Target, a DUF6980 domain-containing protein from Frankineae bacterium MT45: MSDEPPHMCEGMARALADLDVPVLYFDRFREYSIRVEDGGSASLAIEYCPFCGIELPSSLRVQWFDRLDQLGLEPESSALPLDLRTGAWWRRPPEPSGR

Starting design, a 94-residue minibinder: NNYYDKEVDPEDLKFYLELIKRVFREHGVEVDDKSIIKLARRLAFYFENLPYSYSLSYELIEFFLEKAGVPEEKIDEVADILNEALIEYIRRKR

Co-folded model of the target and the binder:
């Protein structure tokens, strides 16, 4: 039901809710990062929570593109399954092929 | 904010294609045109249609080069050159 980040200590929750704090979470890739304030959209992925110190779940960006290869799809494809447009794809087991 | 609906800018795709072809030629990398086009589309999607990560861009480019058929012994050098050029290009567009 909820698409909340897998790690949400009090510090992280406050930071993600505060537009003035440049901590980001991208649910499609299960990725925590720090925004780079260079006028663009770049970020720096983080491996540990800066507030409570635990190791964060790793980013799934490479796995997302690997999944596209397995499906024979390009990222801009109109046939991209809805699950791959959100974090649903990593919250669920892969679907069986063709059956 | 639905980045998935944004089309790839043709000027960006042209830049990526030209960059990839030049770097591959200069380093003796021979892969078919279909693989070069796929690589360019992946770079365009990653750098233009999503918030991207400087700390992850090198790893992703290495993954893309491996899947495009670039020989293992050339991946590190080519990825470094592409990563630097792509980050510079993206920063100039801000």
């Amino acid at each position: 039901m909820s698409d909340e980040p897998p790690h949400m200590c009090e510090g992280m929750a406050r930071a993600l809710a505060d537009l003035d704090v440049p901590v980001l979470y991208f649910d499609r890739f299960r990725e925590y990062s720090i925004r780079v304030e260079d006028g663009g959209s770049a970020s720096l992925a983080i491996e540990y929570c800066p507030f409570c110190g635990i190791e964060l779940p790793s980013s799934l960006r490479v796995q997302w593109f690997d999944r596209l290869d397995q499906l024979g799809l390009e990222p801009e494809s109109s046939a991209l399954p809805l699950d791959l447009r959100t974090g649903a794809w990593w919250r669920r087991p892969p679907e069986p092929s063709g059956r | 904010n639905n980045y998935y609906d944004k089309e790839v800018d043709p000027e960006d795709l042209k830049f990526y294609l030209e960059l990839i072809k030049r770097v591959f030629r200069e380093h003796g990398v021979e892969v078919d045109d279909k693989s070069i086009i796929k690589l360019a589309r992946r770079l365009a999607f990653y750098f233009e249609n999503l918030p991207y990560s400087y700390s992850l861009s090198y790893e992703l480019i290495e993954f893309f080069l491996e899947k495009a058929g670039v020989p293992e012994e050339k991946i590190d050098e080519v990825a470094d050159i592409l990563n630097e050029a792509l980050i510079e290009y993206i920063r100039r567009k801000r």

The target's site combines a hydrophobic surface (Phe26, Phe29, Val62, Trp64, Phe65), an exposed strand (Ser43 to Ala45) and an acidic border (Asp66, Asp69, Glu74, Glu76). The binder meets it mainly with its second and third helices and the loop between them.

All structures and binding outcomes here are computed by a model, not measured. Each candidate changes the baseline, meaning the best binder so far, and is compared with it.

## Candidate 1

Does Leu50Phe + Ser55Lys loosen the binder's hold on the target?

Prediction: No, the hold becomes firmer, and both changes enter the baseline.

In the binder's loop, Leu50 touches only target Phe29, whereas Phe50 also reaches Phe26, Arg28 and Trp64. On helix 3, Lys55 trades serine's hydrogen bond to the target's Ala45 backbone for a salt bridge with its Glu47. A ring among aromatic neighbours and a new charge pair could both help.

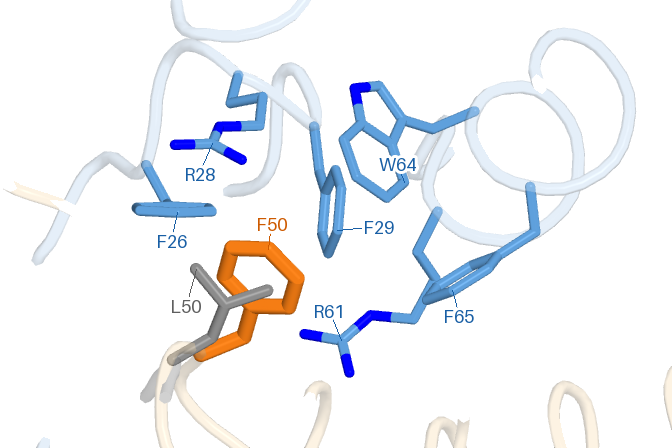
Leu50Phe, with the old side chain gray, the new one orange, and target residues including Phe26, Phe29 and Trp64 blue. Throughout, dashed lines are the polar contacts of just the one model drawn; some don't hold up in repeat predictions, and the text doesn't count them.

## Candidate 2

With Arg42Lys, would you call the binder stronger or weaker?

Prediction: Far weaker, so the baseline stands.

From binder helix 2, Arg42 rests against target Phe65 and forms salt bridges with Asp69 and Glu74. With lysine, the model finds no reliable binding position. The charge is preserved, so arginine's longer reach and broad guanidinium group probably matter for spanning both acids.

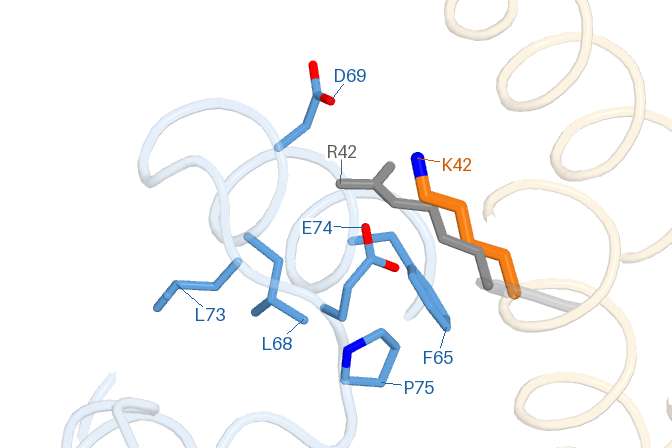
Arg42Lys beside target Phe65, Asp69 and Glu74.

## Candidate 3

After Ser35Lys + Arg42Lys + Tyr52Trp + Phe64Glu, does the design bind more or less avidly?

Prediction: Far less avidly, it seems, and nothing is kept.

No dependable complex emerges, which Arg42Lys alone could explain. Phe64Glu may add to the damage by putting a charge where binder helix 3 meets the target's hydrophobic Phe65. The other changes cannot be judged here.

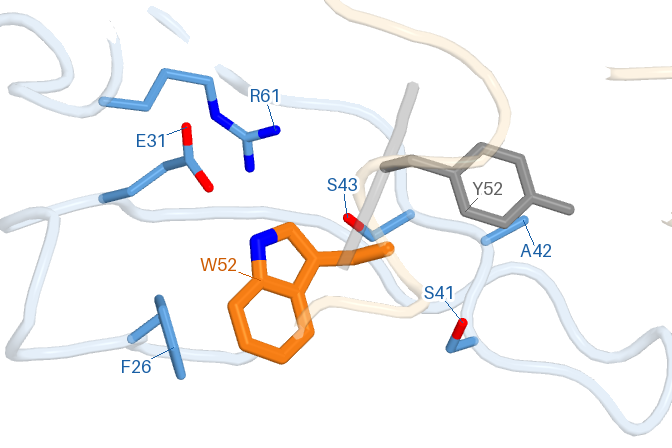
Tyr52Trp laid onto the baseline's pose, near target Ser41, Ala42 and Ser43.

## Candidate 4

In your view, does Arg41Val + Leu56Tyr make the binder stick better?

Prediction: No, binding worsens, and the baseline stays.

On binder helix 3, Tyr56 keeps leucine's contacts with target Ala45 and Arg61 and adds Glu31 and Ser59. On helix 2, however, Val41 only grazes target Glu76, with which arginine forms a salt bridge. Losing that pair may outweigh the added packing.

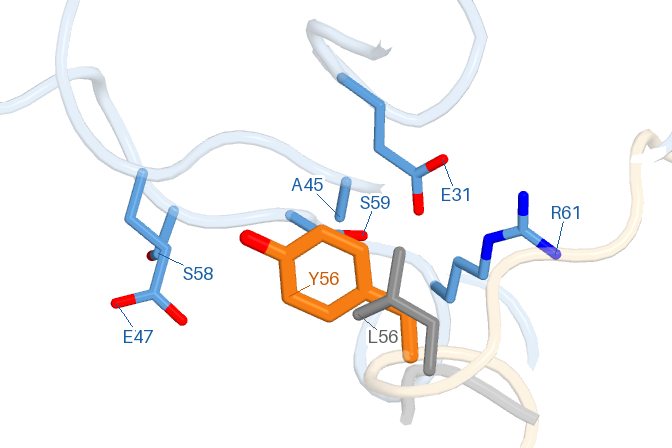
Leu56Tyr among target Glu31, Ala45, Ser59 and Arg61.

## Candidate 5

Can you judge whether Asp5Pro + Tyr52Trp + Asp80Glu + Arg91Lys makes a better or a worse binder?

Prediction: A worse binder, which is set aside.

The binder's Trp52 adds a hydrogen bond to target Ser41, and its position 80 has no lasting contact either way. But salt bridges disappear: binder Asp5 to target Arg28 and Arg85, binder Arg91 to target Asp38, and binder Lys38 and Arg42 to target Glu74. These losses are the likelier cause.

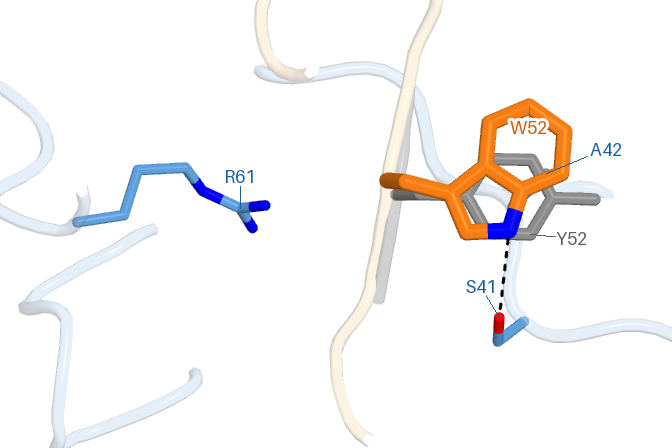
Tyr52Trp next to target Ser41, Ala42 and Arg61.

## Candidate 6

Does Asp5Glu + Phe45Ala + Pro51Phe + Phe63Tyr reduce the binder's hold?

Prediction: Yes, drastically, so the baseline is unchanged.

In the baseline, binder Phe45 covers target Trp64, Pro75 and Glu76, binder Pro51 meets target Phe26, and binder Phe63 lies against target Val62, Phe65 and Asp66. The candidate cannot be placed with confidence, perhaps because so much packing is disturbed at once.

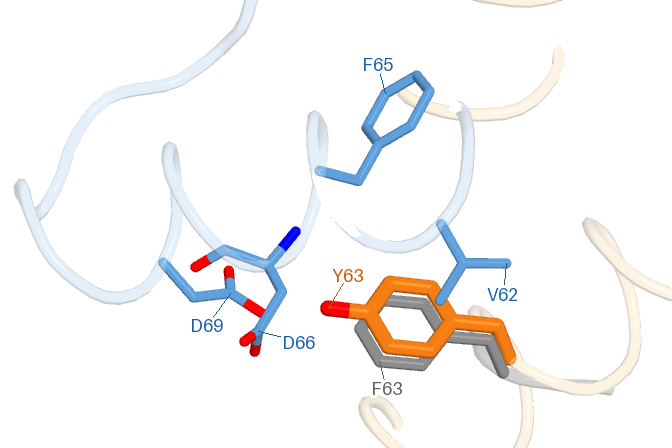
Phe63Tyr laid onto the baseline's pose, by target Val62, Phe65 and Asp66.

## Candidate 7

If Tyr46Asn is made, is the result stronger or weaker?

Prediction: Stronger, and it becomes the baseline.

On binder helix 2, Tyr46 both leans on target Arg61 and hydrogen-bonds to it. Asparagine keeps just the bond, while binder Lys55 gains packing against target Glu47. A compact polar group may fit more comfortably here, though the contacts do not fully explain the gain.

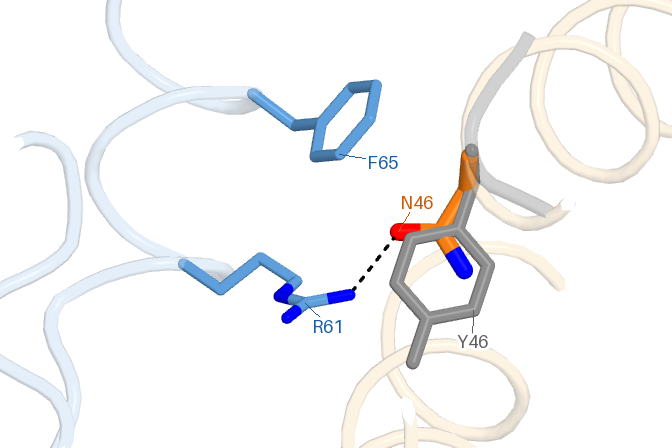
Tyr46Asn with target Arg61 and Phe65.

## Candidate 8

After Arg41Trp + Leu56Phe, is binding more or less avid?

Prediction: Less avid, apparently, and neither change is kept.

Binder Phe56 adds a contact with target Ser59. Binder Trp41 rests on target Glu76 but cannot replace arginine's salt bridge, and binder Asp5 loses its bridges to target Arg28 and Arg85. Again, extra packing seems a poor exchange for charge pairs.

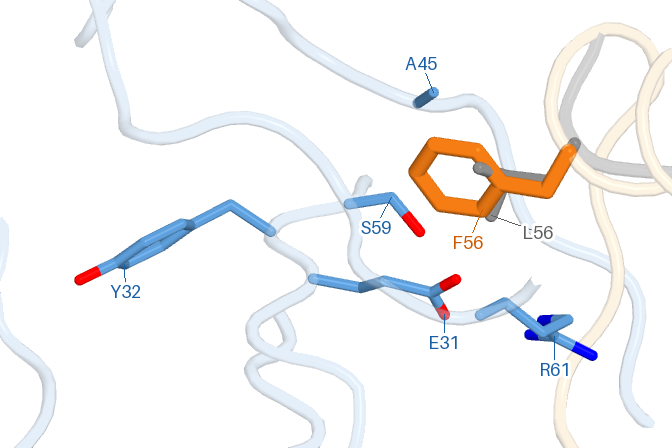
Leu56Phe near target Glu31, Ala45 and Ser59.

## Candidate 9

Would you expect Asn1Ser + Leu39Met + Arg42Asp + Tyr52Asn to make the binder stick better?

Prediction: No, binding is far worse, and the baseline remains.

The model settles on no convincing complex. Binder Asp42 would face the target's Asp69 and Glu74, making repulsion a likely cause. Tyr52Asn also removes a ring that lies against target Ala42, while the other two changes replace residues without stable target contacts.

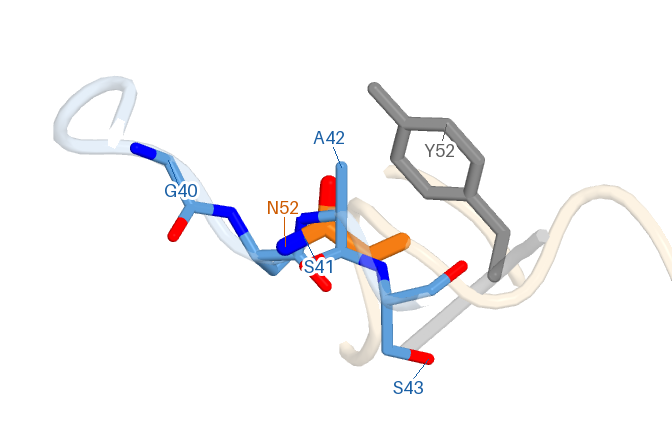
Tyr52Asn laid onto the baseline's pose, along target Gly40 to Ser43.

## Candidate 10

With Asn46 now in the binder, does Arg42Lys make it better or worse?

Prediction: Much worse, so arginine stays.

The baseline's Arg42 still links target Asp69 and Glu74, and lysine again leaves the binder without a trustworthy placement. The change one helical turn away evidently does not relax this preference.

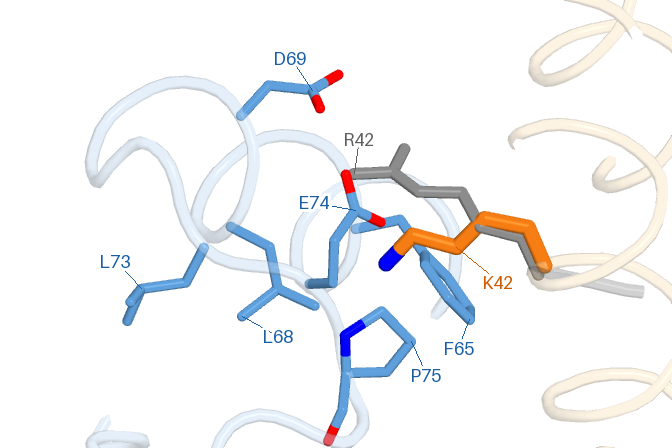
Arg42Lys laid onto the baseline's pose, facing target Phe65, Asp69 and Glu74.

## Candidate 11

Does Asn1Leu + Lys38Tyr + Leu60Trp + Phe63Lys weaken the binder's grip?

Prediction: Yes, severely, and the changes are dropped.

Lys38Tyr removes the charge that pairs with target Asp69 and Glu74. Binder Leu60 and Phe63 both cover target Val62 and Phe65, where tryptophan may be too bulky and lysine too polar. No reliable structure results, and the blame cannot be divided.

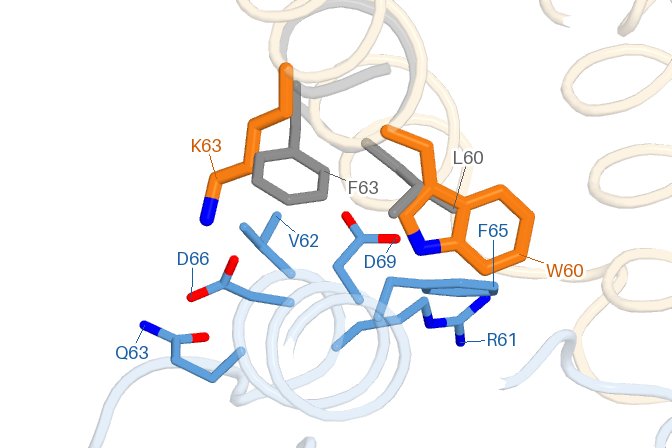
Leu60Trp + Phe63Lys laid onto the baseline's pose, over target Arg61, Val62, Phe65 and Asp66.

## Candidate 12

Would you call the result of Lys38Asn + Arg41Glu + Arg42Gln + Arg91Phe stronger or weaker?

Prediction: Far weaker, leaving the baseline in place.

Each replaced residue is a positive partner for target acids, among them Asp38, Asp69, Glu74 and Glu76. The model cannot confidently seat this candidate, plausibly because those attractions are gone and binder Glu41 would repel target Glu76.

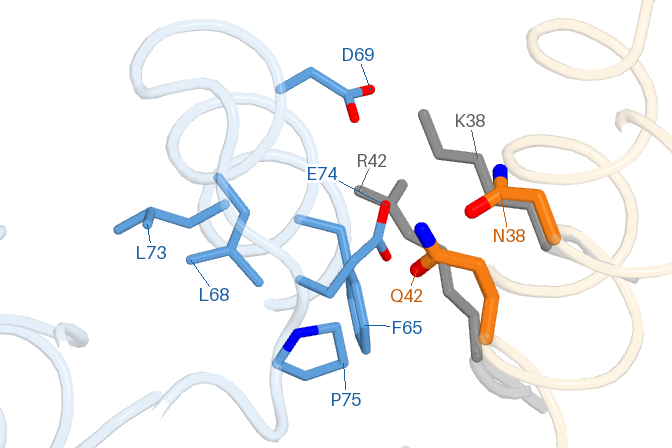
Lys38Asn + Arg42Gln laid onto the baseline's pose, near target Asp69 and Glu74.

## Candidate 13

After Phe50Val + Tyr52Phe + Ser53Tyr + Leu56Phe, does the design bind more or less avidly?

Prediction: Much less avidly, it seems, so none is carried forward.

The binder shifts on the target. Its Val50 loses phenylalanine's contacts with the target's aromatic cluster, its Phe52 lacks the backbone hydrogen bonds to target Ser43, and the salt bridges to target Glu74 break. The loop probably helps to position the whole interface.

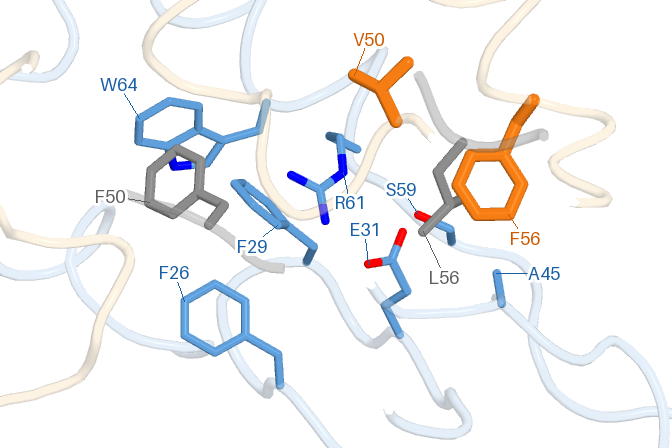
Phe50Val + Leu56Phe among target Phe26, Phe29, Glu31, Ala45 and Trp64.

## Candidate 14

Do you think Tyr52Trp + Arg94Gln makes the binder stick better?

Prediction: Yes, binding improves, and both join the baseline.

Binder Trp52 keeps tyrosine's contacts with target Ala42 and Ser43, and adds packing and hydrogen bonds with Ser41, as suits a broad ring bearing a donor. The binder's terminal Gln94 meets target Gly40, whereas arginine has no lasting partner. Either may contribute, and candidate 5's lost salt bridges could have masked a benefit from tryptophan.

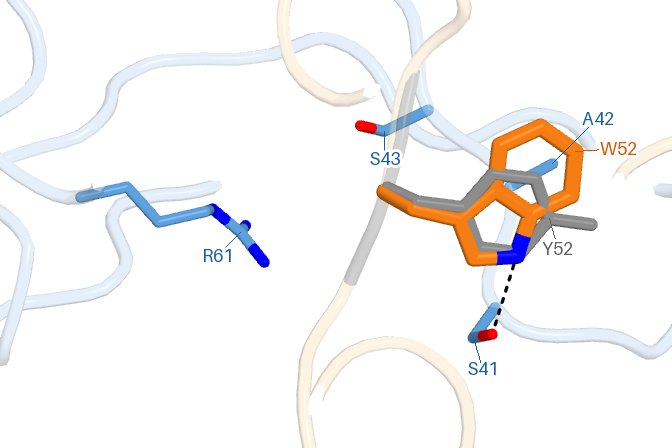
Tyr52Trp alongside target Ser41, Ala42 and Ser43.

## Candidate 15

On this baseline, would you judge that Arg42Lys gives a better or a worse binder?

Prediction: A far worse one, and it is discarded.

Binder Arg42 now touches target Pro75 as well as Phe65, while still bridging Asp69 and Glu74. Lysine once more yields no credible complex, suggesting that positive charge alone is insufficient.

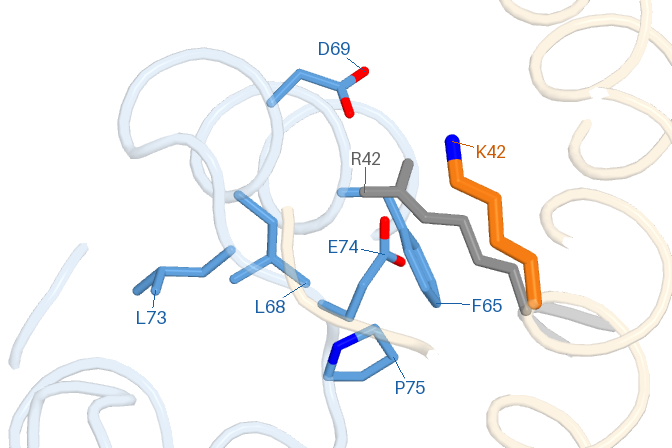
Arg42Lys laid onto the baseline's pose, amid target Phe65, Asp69, Glu74 and Pro75.

## Candidate 16

Does Tyr3Asp + Tyr16Met + Leu56His + Glu66Arg reduce how well the binder holds on?

Prediction: No, the hold tightens, and this becomes the baseline.

Binder Leu56 only packs against target Glu31 and Ala45, whereas His56 hydrogen-bonds to Glu31 and touches Ser59. A polar ring plausibly suits that acid, though its effect is not isolated. Binder Asp3 loses a backbone hydrogen bond to target Arg85, and binder positions 16 and 66 make no consistent target contact.

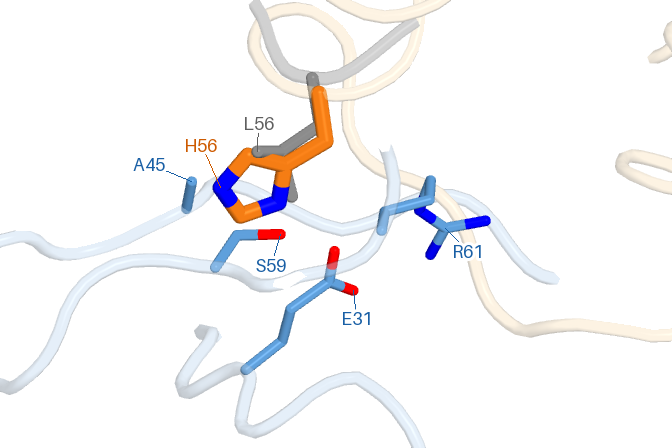
Leu56His beside target Glu31, Ala45 and Ser59.

## What this target wants

Candidate 16 is the best design overall, predicted to bind far better than the start, with a confidently modelled interface. It carries Tyr3Asp + Tyr16Met + Tyr46Asn + Leu50Phe + Tyr52Trp + Ser55Lys + Leu56His + Glu66Arg + Arg94Gln.

Final sequence: NNDYDKEVDPEDLKFMLELIKRVFREHGVEVDDKSIIKLARRLAFNFENFPWSYKHSYELIEFFLRKAGVPEEKIDEVADILNEALIEYIRRKQ

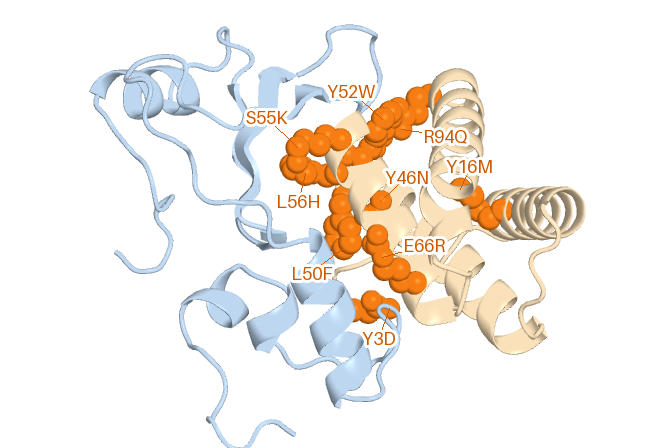
The final complex, with the target pale blue, the binder pale orange and side chains that differ from the start as orange spheres.

The predictions most clearly favor arginine at binder position 42, spanning target Asp69 and Glu74. They also favor a small hydrogen-bonding residue, asparagine, at binder position 46, facing target Arg61.

The remaining preferences rest on combined changes. The favored binder offers positive side chains at 38, 41, 55 and 91 to the target's acids, and hydrophobic ones at 45, 60, 63 and 64 to the surface around target Trp64 and Phe65. Its Phe50 meets the aromatic cluster, its Trp52 lies along the strand edge with backbone hydrogen bonds intact, and its His56 supplies a polar partner for target Glu31.

The predictions argue against replacing the binder's Arg42, even with lysine, and more tentatively against trading its salt bridges for bulk, shrinking its Phe45 or Phe50, or putting charges on its hydrophobic face.